Minibinder mutations against an Rrf2 family transcriptional regulator

A surface of charged side chains, polar groups and exposed backbone is already well served by water, and a binder has to compensate for the water it displaces. This site on a bacterial Rrf2 family transcriptional regulator poses that problem across helices, strands and a glycine-rich loop, with a few hydrophobic side chains among them. All structures and outcomes described here come from computation rather than experiment.

Target sequence: MKLTKQTDFALRTLMYLARQSEGERVFAQEIAKAYDIPLNHLTKIVNKLSRLGYINTYRGRNGGIELGKDQTDILIRQVVVDFEPSLNPADCAHCSLREHCLLEGHLITASEAFLASLGSKSLAEIIPSN

Starting minibinder, 80 residues: GEEEDDEDANYMTANMLSNAINYIKKNDPKAISANMTADELAALISKYEGPEYAKAFRKFVRKNPDEFREILQEVFAEDQ

Folding the sequences together gives this model.
């Protein structure tokens, strides 16, 4: 299964921020350089993460980006849900076999199993200890 | 396509502009100053951040001419 670029970059942004010392802010350019993310794409992702409360951004002399929640409170499953446009892999509303087709049910079950496998894992649980 | 954010995301916020200015100030402080014009800053952003990000900056200035100047002054403000 392949996540969208948007979801991948969002997760990597959060992982980068989680590795910083508490209270340290970083610039988007540092994240982009660390993960080779196009800065124009990262800008959109940072703005969405901020709107959703995952990060805070500040301007001015002491500005930058930091996590907006404790990393133990950021669930990986929720980030995936927020950034994947749809985990419904089929448009069965237009399928001529819809009445007799079990495919949609199996694909929904698979999507739910994927999300369930993420469980309650937090951002803190996926960051390597140093 | 479904990944329209994959293309020309000429989008910048006040906080992201502040980040760009702070980053350049940290890494090349002699190249940037509080009194730069929009054209001078766009050229600098293009040099260090790429031409697409400079396009996003120019769109920001077009929509928010006074705020660009405020942000630049805020980044260069002395300790209080």
């Amino acid at each position: 299964m392949k996540l969208t670029k948007q979801t991948d970059f969002a997760l990597r942004t959060l992982m980068y921020l989680a590795r910083q010392s508490e209270g340290e802010r970083v610039f988007a350019q540092e994240i982009a350089k660390a993960y080779d993310i196009p800065l124009n794409h990262l800008t959109k992702i940072v703005n969405k993460l901020s709107r959703l409360g995952y990060i805070n951004t500040y301007r001015g002399r002491n500005g930058g980006i930091e996590l907006g929640k404790d990393q133990t409170d950021i669930l990986i499953r929720q980030v995936v849900v927020d950034f994947e446009p749809s985990l419904n892999p089929a448009d069965c509303a237009h399928c001529s076999l819809r009445e007799h087709c079990l495919l949609e049910g199996h694909l929904i079950t698979a999507s739910e199993a994927f999300l369930a496998s993420l469980g309650s894992k937090s951002l803190a649980e996926i960051i390597p200890s140093n | 396509g479904e990944e329209e954010d994959d293309e020309d995301a000429n989008y910048m916020t006040a906080n992201m502009l502040s980040n760009a200015i702070n980053y350049i100030k940290k890494n090349d402080p002699k190249a940037i100053s509080a009194n730069m014009t929009a054209d001078e800053l766009a050229a600098l952003i293009s040099k260090y951040e790429g031409p697409e990000y400079a396009k996003a900056f120019r769109k920001f200035v077009r929509k928010n001419p006074d705020e660009f100047r405020e942000i630049l002054q805020e980044v260069f403000a002395e300790d209080q």

In the starting model, the binder's first helix runs past target Phe27 and the stretch from Thr57 to Gly60. Its second and third helices reach target Leu39, and its acidic fourth helix and tail face target Arg59 and Arg61. Each trial makes one mutation in the best binder so far, called the incumbent, and the mutation is carried forward only if it improves the prediction.

In trial 1, the binder bearing Tyr11Phe is predicted to perform like the incumbent. The tyrosine sits in a loop ahead of the first helix and rests against target Asn47, whereas phenylalanine only grazes target Thr43 and Asn47. Binder Asn19 loses its hydrogen bond to the backbone of target Ala28, and binder Glu78 gains contact with target Arg61. On balance, the hydroxyl appears dispensable.

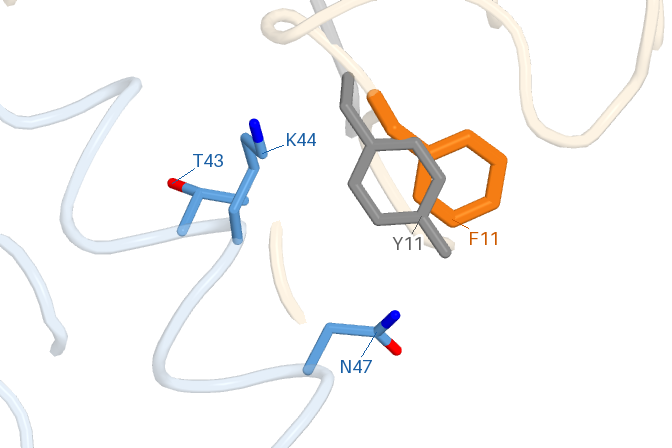
Tyr11Phe is shown with the old side chain in gray, the new one in orange, and target Thr43, Lys44 and Asn47 in blue. Dashes in these pictures mark polar contacts in a single prediction; the text follows the consensus of the predictions, so the two can differ.

In trial 2, the Tyr11Asp variant's modelled hold on the target is neither firmer nor looser than the incumbent's. Packing against target Asn47 gives way to a hydrogen bond from the binder's backbone to the same residue. Such a bond needs no particular side chain, which may explain why a small acid can replace the ring.

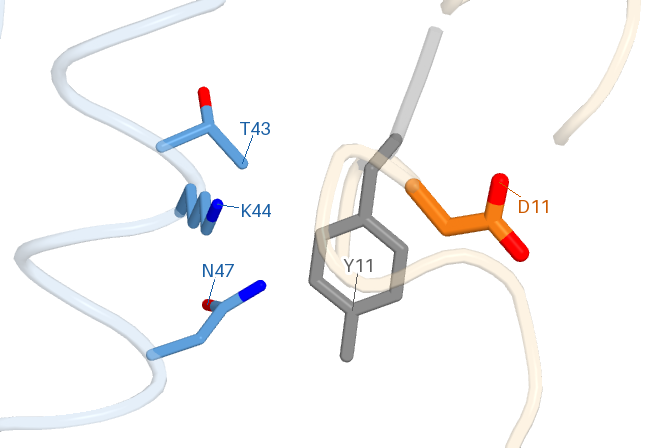
Tyr11Asp is shown beside target Thr43, Lys44 and Asn47.

With Ala14Gly in place in trial 3, the target is predicted to be engaged about as well as by the incumbent. This first-helix alanine lies against target Arg59, which glycine scarcely reaches. The bond from binder Asn19 to target Ala28 also disappears, yet these losses seem to cost little.

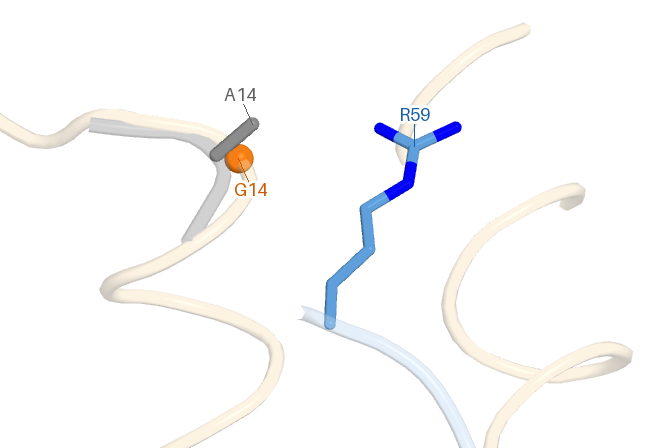
Ala14Gly is shown beside target Arg59.

Swapping in Glu74Gln in trial 4 is expected to leave a far weaker binder than the incumbent. From the fourth helix, the glutamate forms a salt bridge with target Arg59 while its backbone bonds to that of target Arg61. The variant cannot be placed reliably on the target, so its contacts are unknown. Glutamine has nearly the same shape but is neutral, which points to the charge as the important feature.

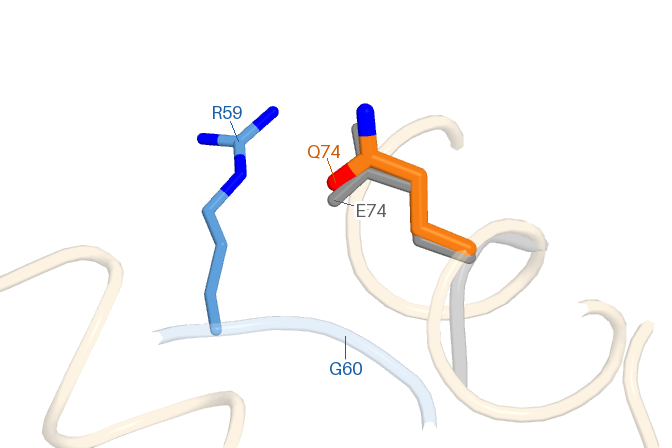
Glu74Gln is overlaid on the earlier design's pose, with target Arg59 and Gly60.

In trial 5, the binder bearing Glu49Val underperforms the incumbent in the prediction. The second-helix glutamate touches target Gln29 and Leu39, but valine reaches only Gln29. Binder Tyr11 also leaves target Asn47, and a new salt bridge from binder Glu78 to target Arg61 does not compensate. Valine's shorter reach and poorer fit to a helix are both plausible causes.

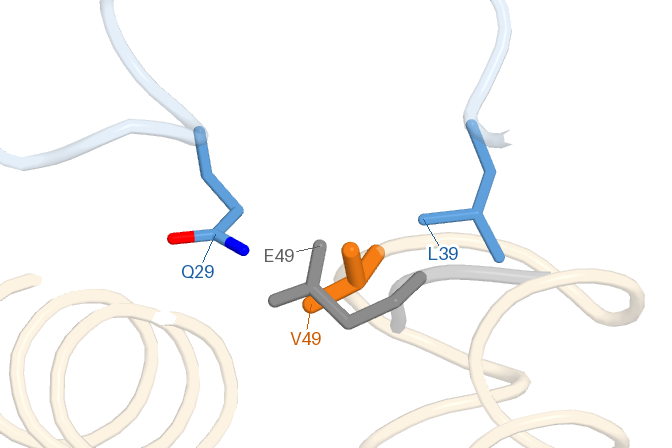
Glu49Val is shown with target Gln29 and Leu39.

In trial 6, the Asp6Leu variant's computed hold is about as firm as the incumbent's. Neither residue makes lasting contact with the target from this N-terminal loop, which probably explains why exchanging a charge for a hydrophobic group matters so little.

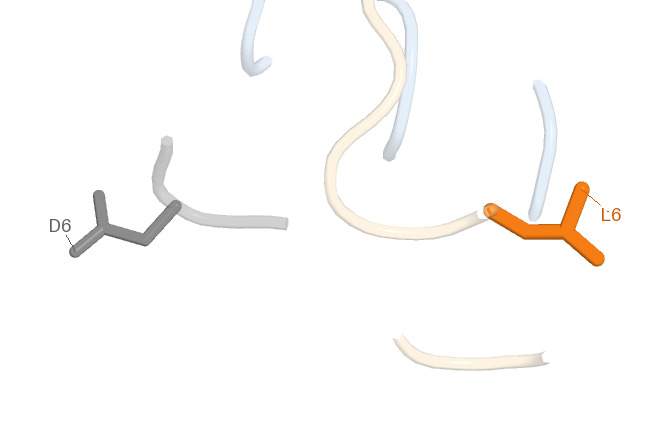
Asp6Leu is shown with the old binder laid onto the new pose and no target residue near enough to draw.

With Glu74Ala in place in trial 7, predicted engagement is far worse than with the incumbent. Alanine keeps neither the salt bridge to target Arg59 nor the backbone bond to target Arg61, and the binder shifts. Binder Glu70 loses its own bridge to Arg59, while binder Tyr11 and Asn19 lose their links to target Asn47 and Ala28, respectively. New packing, including binder Glu52 against target Asn40, does not make up the loss. Together with the glutamine result, this suggests that a negative charge at position 74 anchors the pose.

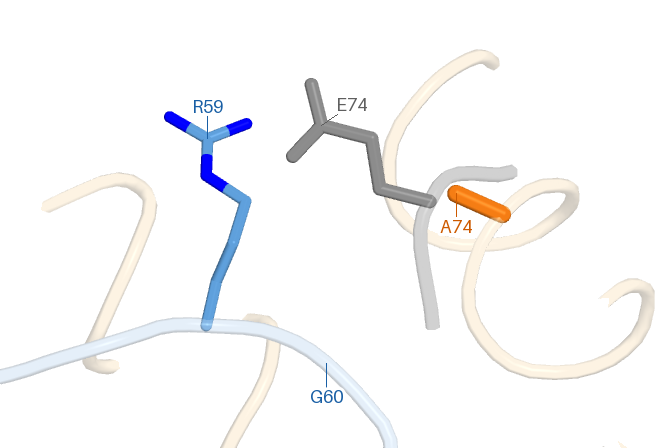
Glu74Ala is shown with target Arg59 and Gly60.

Swapping in Ala14Lys in trial 8 is predicted to make binding far weaker than the incumbent's. Alanine fits against target Arg59, whereas the lysine variant yields no trustworthy bound arrangement. Since glycine is tolerated here, the likely trouble is added bulk, a positive charge beside the arginine, or both.

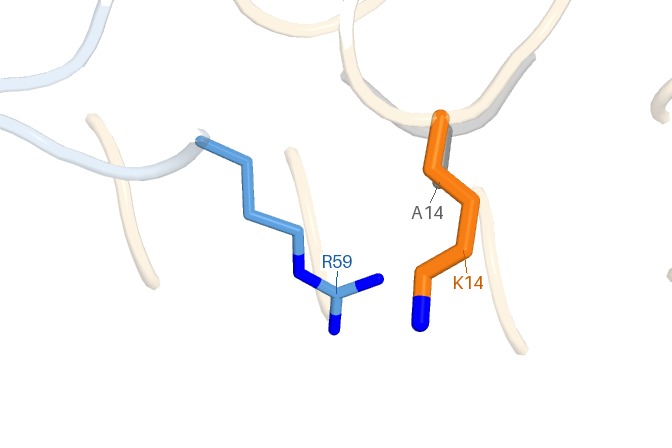
Ala14Lys is overlaid on the earlier design's pose, with target Arg59.

In trial 9, the binder bearing Thr37Ser is predicted to outperform the incumbent. Neither threonine nor serine makes steady contact with the target from this binder loop, so the contacts do not explain the gain. The variant becomes the incumbent, and Ser37 is carried forward.

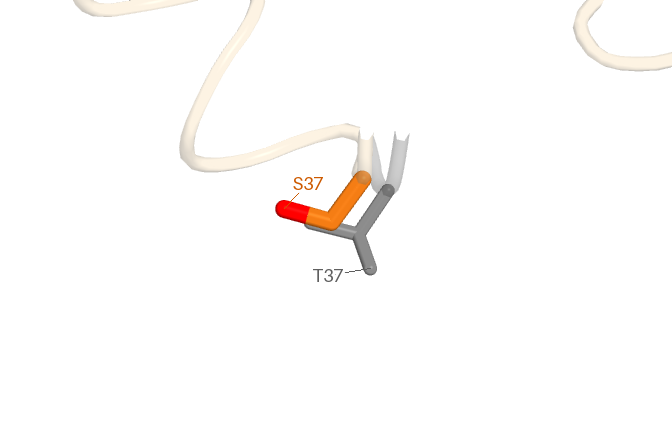
Thr37Ser is shown with no target residue close enough to draw.

In trial 10, the Ile71Val variant's modelled hold is neither firmer nor looser than the new incumbent's. Both side chains merely brush target Arg59 from the fourth helix, and binder Ala14 gains packing against that arginine in the variant. The extra carbon of isoleucine apparently contributes little.

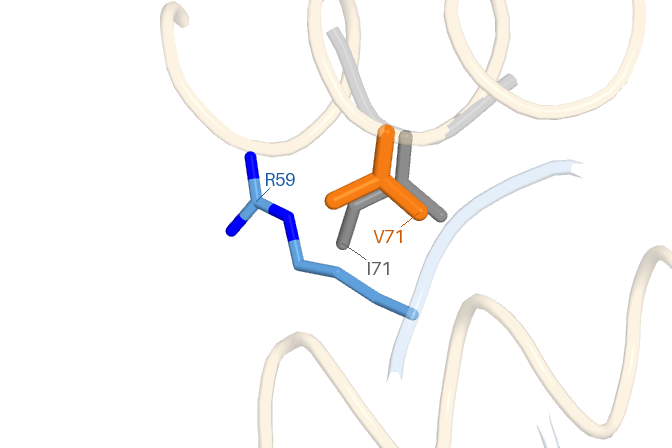
Ile71Val is shown beside target Arg59.

With Ser18Glu in place in trial 11, the target is predicted to be engaged far worse than by the incumbent. The first-helix serine nestles against target Arg59 and hydrogen-bonds to the backbone of target Gly60. With glutamate, no dependable pose emerges. An acid near an arginine can look attractive, but this one is probably too long for the space, and its carboxylate cannot donate a hydrogen bond as the hydroxyl can.

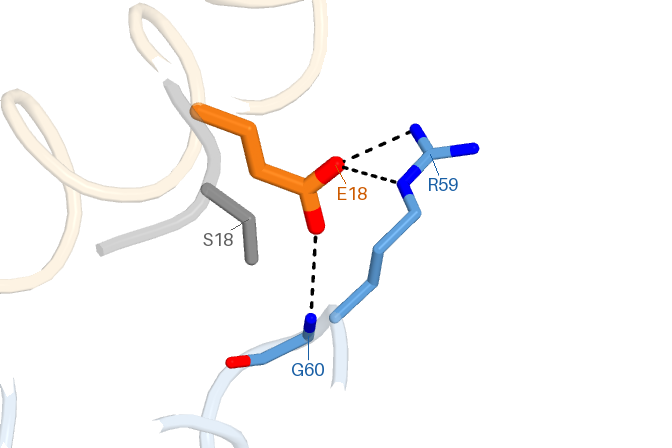
Ser18Glu is shown with target Arg59 and Gly60.

Swapping in Asp79Glu in trial 12 is expected to leave the binder about as good as the incumbent. The aspartate in the tail lies against target Arg61, while the longer glutamate finds no regular partner. A contact so near the chain end may be too mobile to count for much.

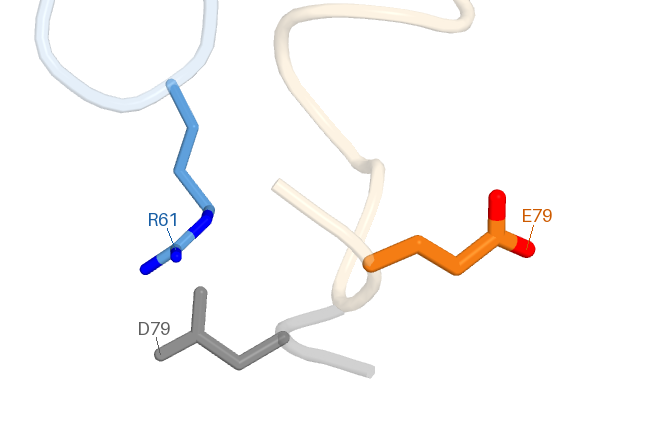
Asp79Glu is shown beside target Arg61.

In trial 13, the binder bearing Asn19Asp outperforms the incumbent in the prediction. This first-helix position keeps its packing against target Phe27 and its hydrogen bond to the backbone of target Ala28, and now also presses against Ala28. Binder Met16 gains contact with that alanine too, while binder Asn15 loses contact with target Tyr58. A carboxylate generally accepts a stronger hydrogen bond from a backbone NH than a neutral amide does, which could account for the gain. Asp19 joins Ser37 in the incumbent.

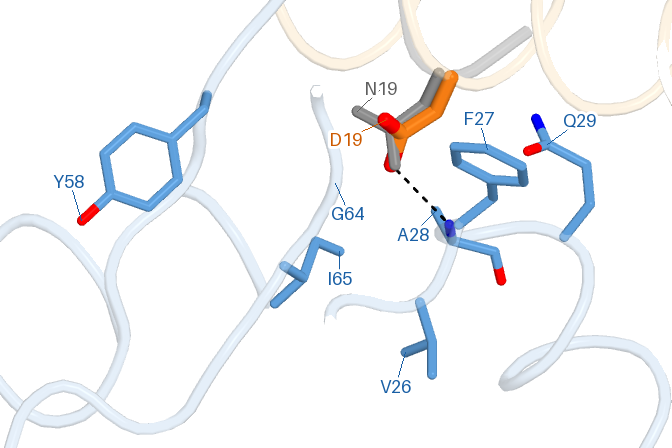
Asn19Asp is shown among target residues including Phe27, Ala28, Gln29 and Tyr58.

In trial 14, the Val75Leu variant's computed hold is looser than the incumbent's. Either side chain sits against target Gly60, but with leucine the backbones of binder Glu74 and Ala77 lose their bonds to target Arg61, and binder Glu70 loses its bridge to target Arg59. Only a contact between binder Glu78 and target Arg61 is gained. The larger residue may wedge the fourth helix away from the target loop.

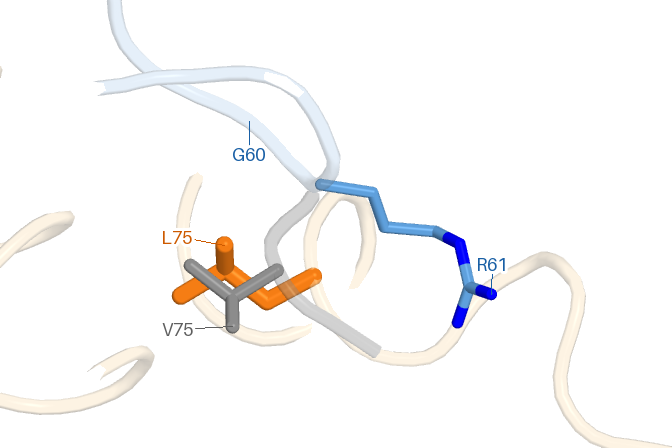
Val75Leu is shown with target Gly60 and Arg61.

With Lys55Arg in place in trial 15, modelled engagement is on a par with the incumbent's. The mutation preserves a positive charge on the third helix, and neither side chain settles against the target, so the interface has little apparent reason to change.

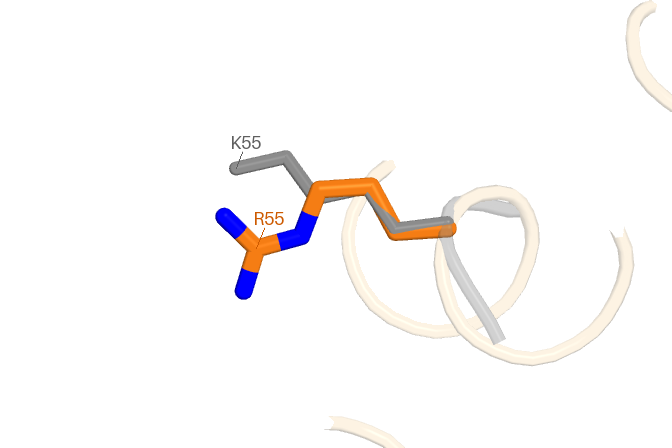
Lys55Arg is shown with no target residue within drawing range.

Swapping in Met16Asn in trial 16 is predicted to give a stronger binder than the incumbent. From the first helix, methionine touches target Ala28, Thr43 and Val46. Asparagine retains only Thr43 of these but adds a hydrogen bond to target Asn47. Nearby, binder Tyr11 gains packing against target Asn40 and a backbone bond to Asn47, and binder Tyr53 settles against target Thr43, although binder Glu49 loses a hydrogen bond to target Gln29. The shorter, polar residue seems to let its neighbours sit closer to this largely polar stretch of target helix. Asn16 is carried forward with Asp19 and Ser37.

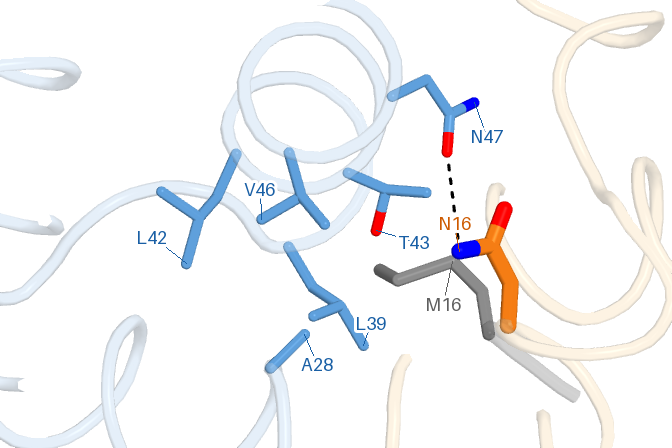
Met16Asn is shown among target residues including Ala28, Thr43, Val46 and Asn47.

In trial 17, the binder bearing Tyr53Ala is predicted to underperform the incumbent. The third-helix tyrosine covers target Leu39, Asn40 and Thr43 and hydrogen-bonds to Thr43. Alanine keeps none of this, and the return of the bond from binder Glu49 to target Gln29 is not enough. Ring and hydroxyl are removed together, so their separate contributions remain unknown.

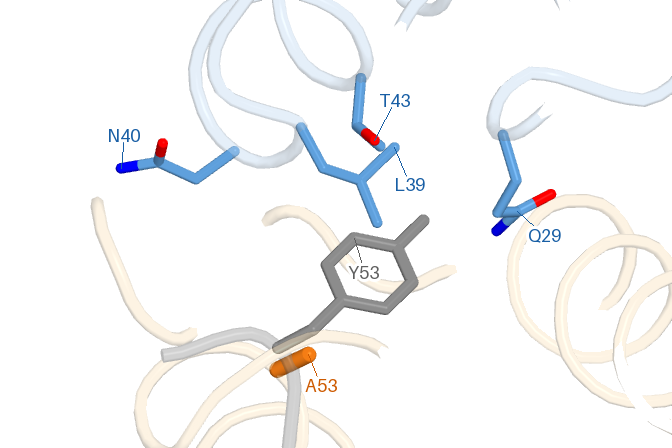
Tyr53Ala is shown with target Gln29, Leu39, Asn40 and Thr43.

In trial 18, Tyr11Phe is made in the current incumbent, and the modelled hold is neither firmer nor looser. Tyrosine now lies across target Asn40, Thr43 and Lys44, with its backbone bonded to target Asn47, and phenylalanine preserves all of this. Binder Glu49 gains a hydrogen bond to target Gln29, while binder Asp19 loses its bond to target Ala28. Even with the ring more engaged, the hydroxyl appears unnecessary.

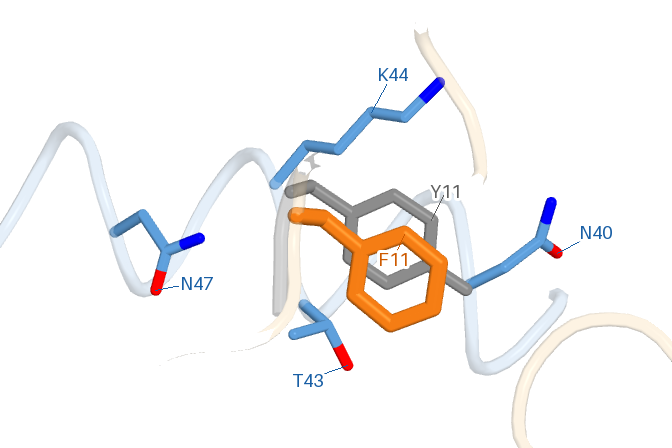
Tyr11Phe is shown with target Asn40, Thr43, Lys44 and Asn47.

The best design overall is the one from trial 16, carrying Met16Asn, Asn19Asp and Thr37Ser. It is predicted to bind far better than the starting design, and its interface is modelled with confidence.

Final sequence: GEEEDDEDANYMTANNLSDAINYIKKNDPKAISANMSADELAALISKYEGPEYAKAFRKFVRKNPDEFREILQEVFAEDQ

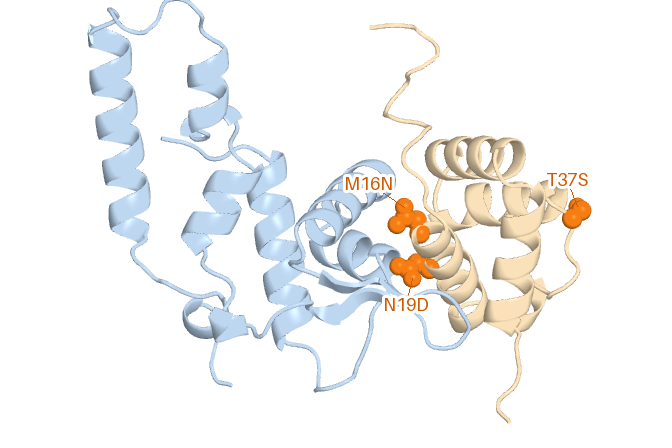
The final complex is shown with the target in pale blue, the binder in pale orange, and the side chains that differ from the start as orange spheres.

Against this target, the predictions favor a binder that meets the loop from Arg59 to Arg61 with well-placed acids and a close fit. Binder Glu67, Glu70 and Glu74 pair with target Arg59, and both neutral replacements of Glu74 carry a large predicted cost. Binder residues directly against the loop do best when compact: alanine or glycine at 14, serine at 18, and valine rather than leucine at 75. Long charged side chains, such as lysine at 14 or glutamate at 18, are best avoided there.

Elsewhere on the binder, the predictions favor short polar groups with a defined partner, namely aspartate at 19 for the backbone of target Ala28 and asparagine at 16 for target Asn47. They also favor keeping the reach of Glu49 and Tyr53 toward target Leu39 and its neighbours. Binder Asn15, Asn22, Tyr23 and Lys26 contact the target too, but remain untested. Serine is preferred to threonine at 37 for no evident interface reason, while binder positions 6, 11, 55, 71 and 79 accept the replacements tried with little predicted effect.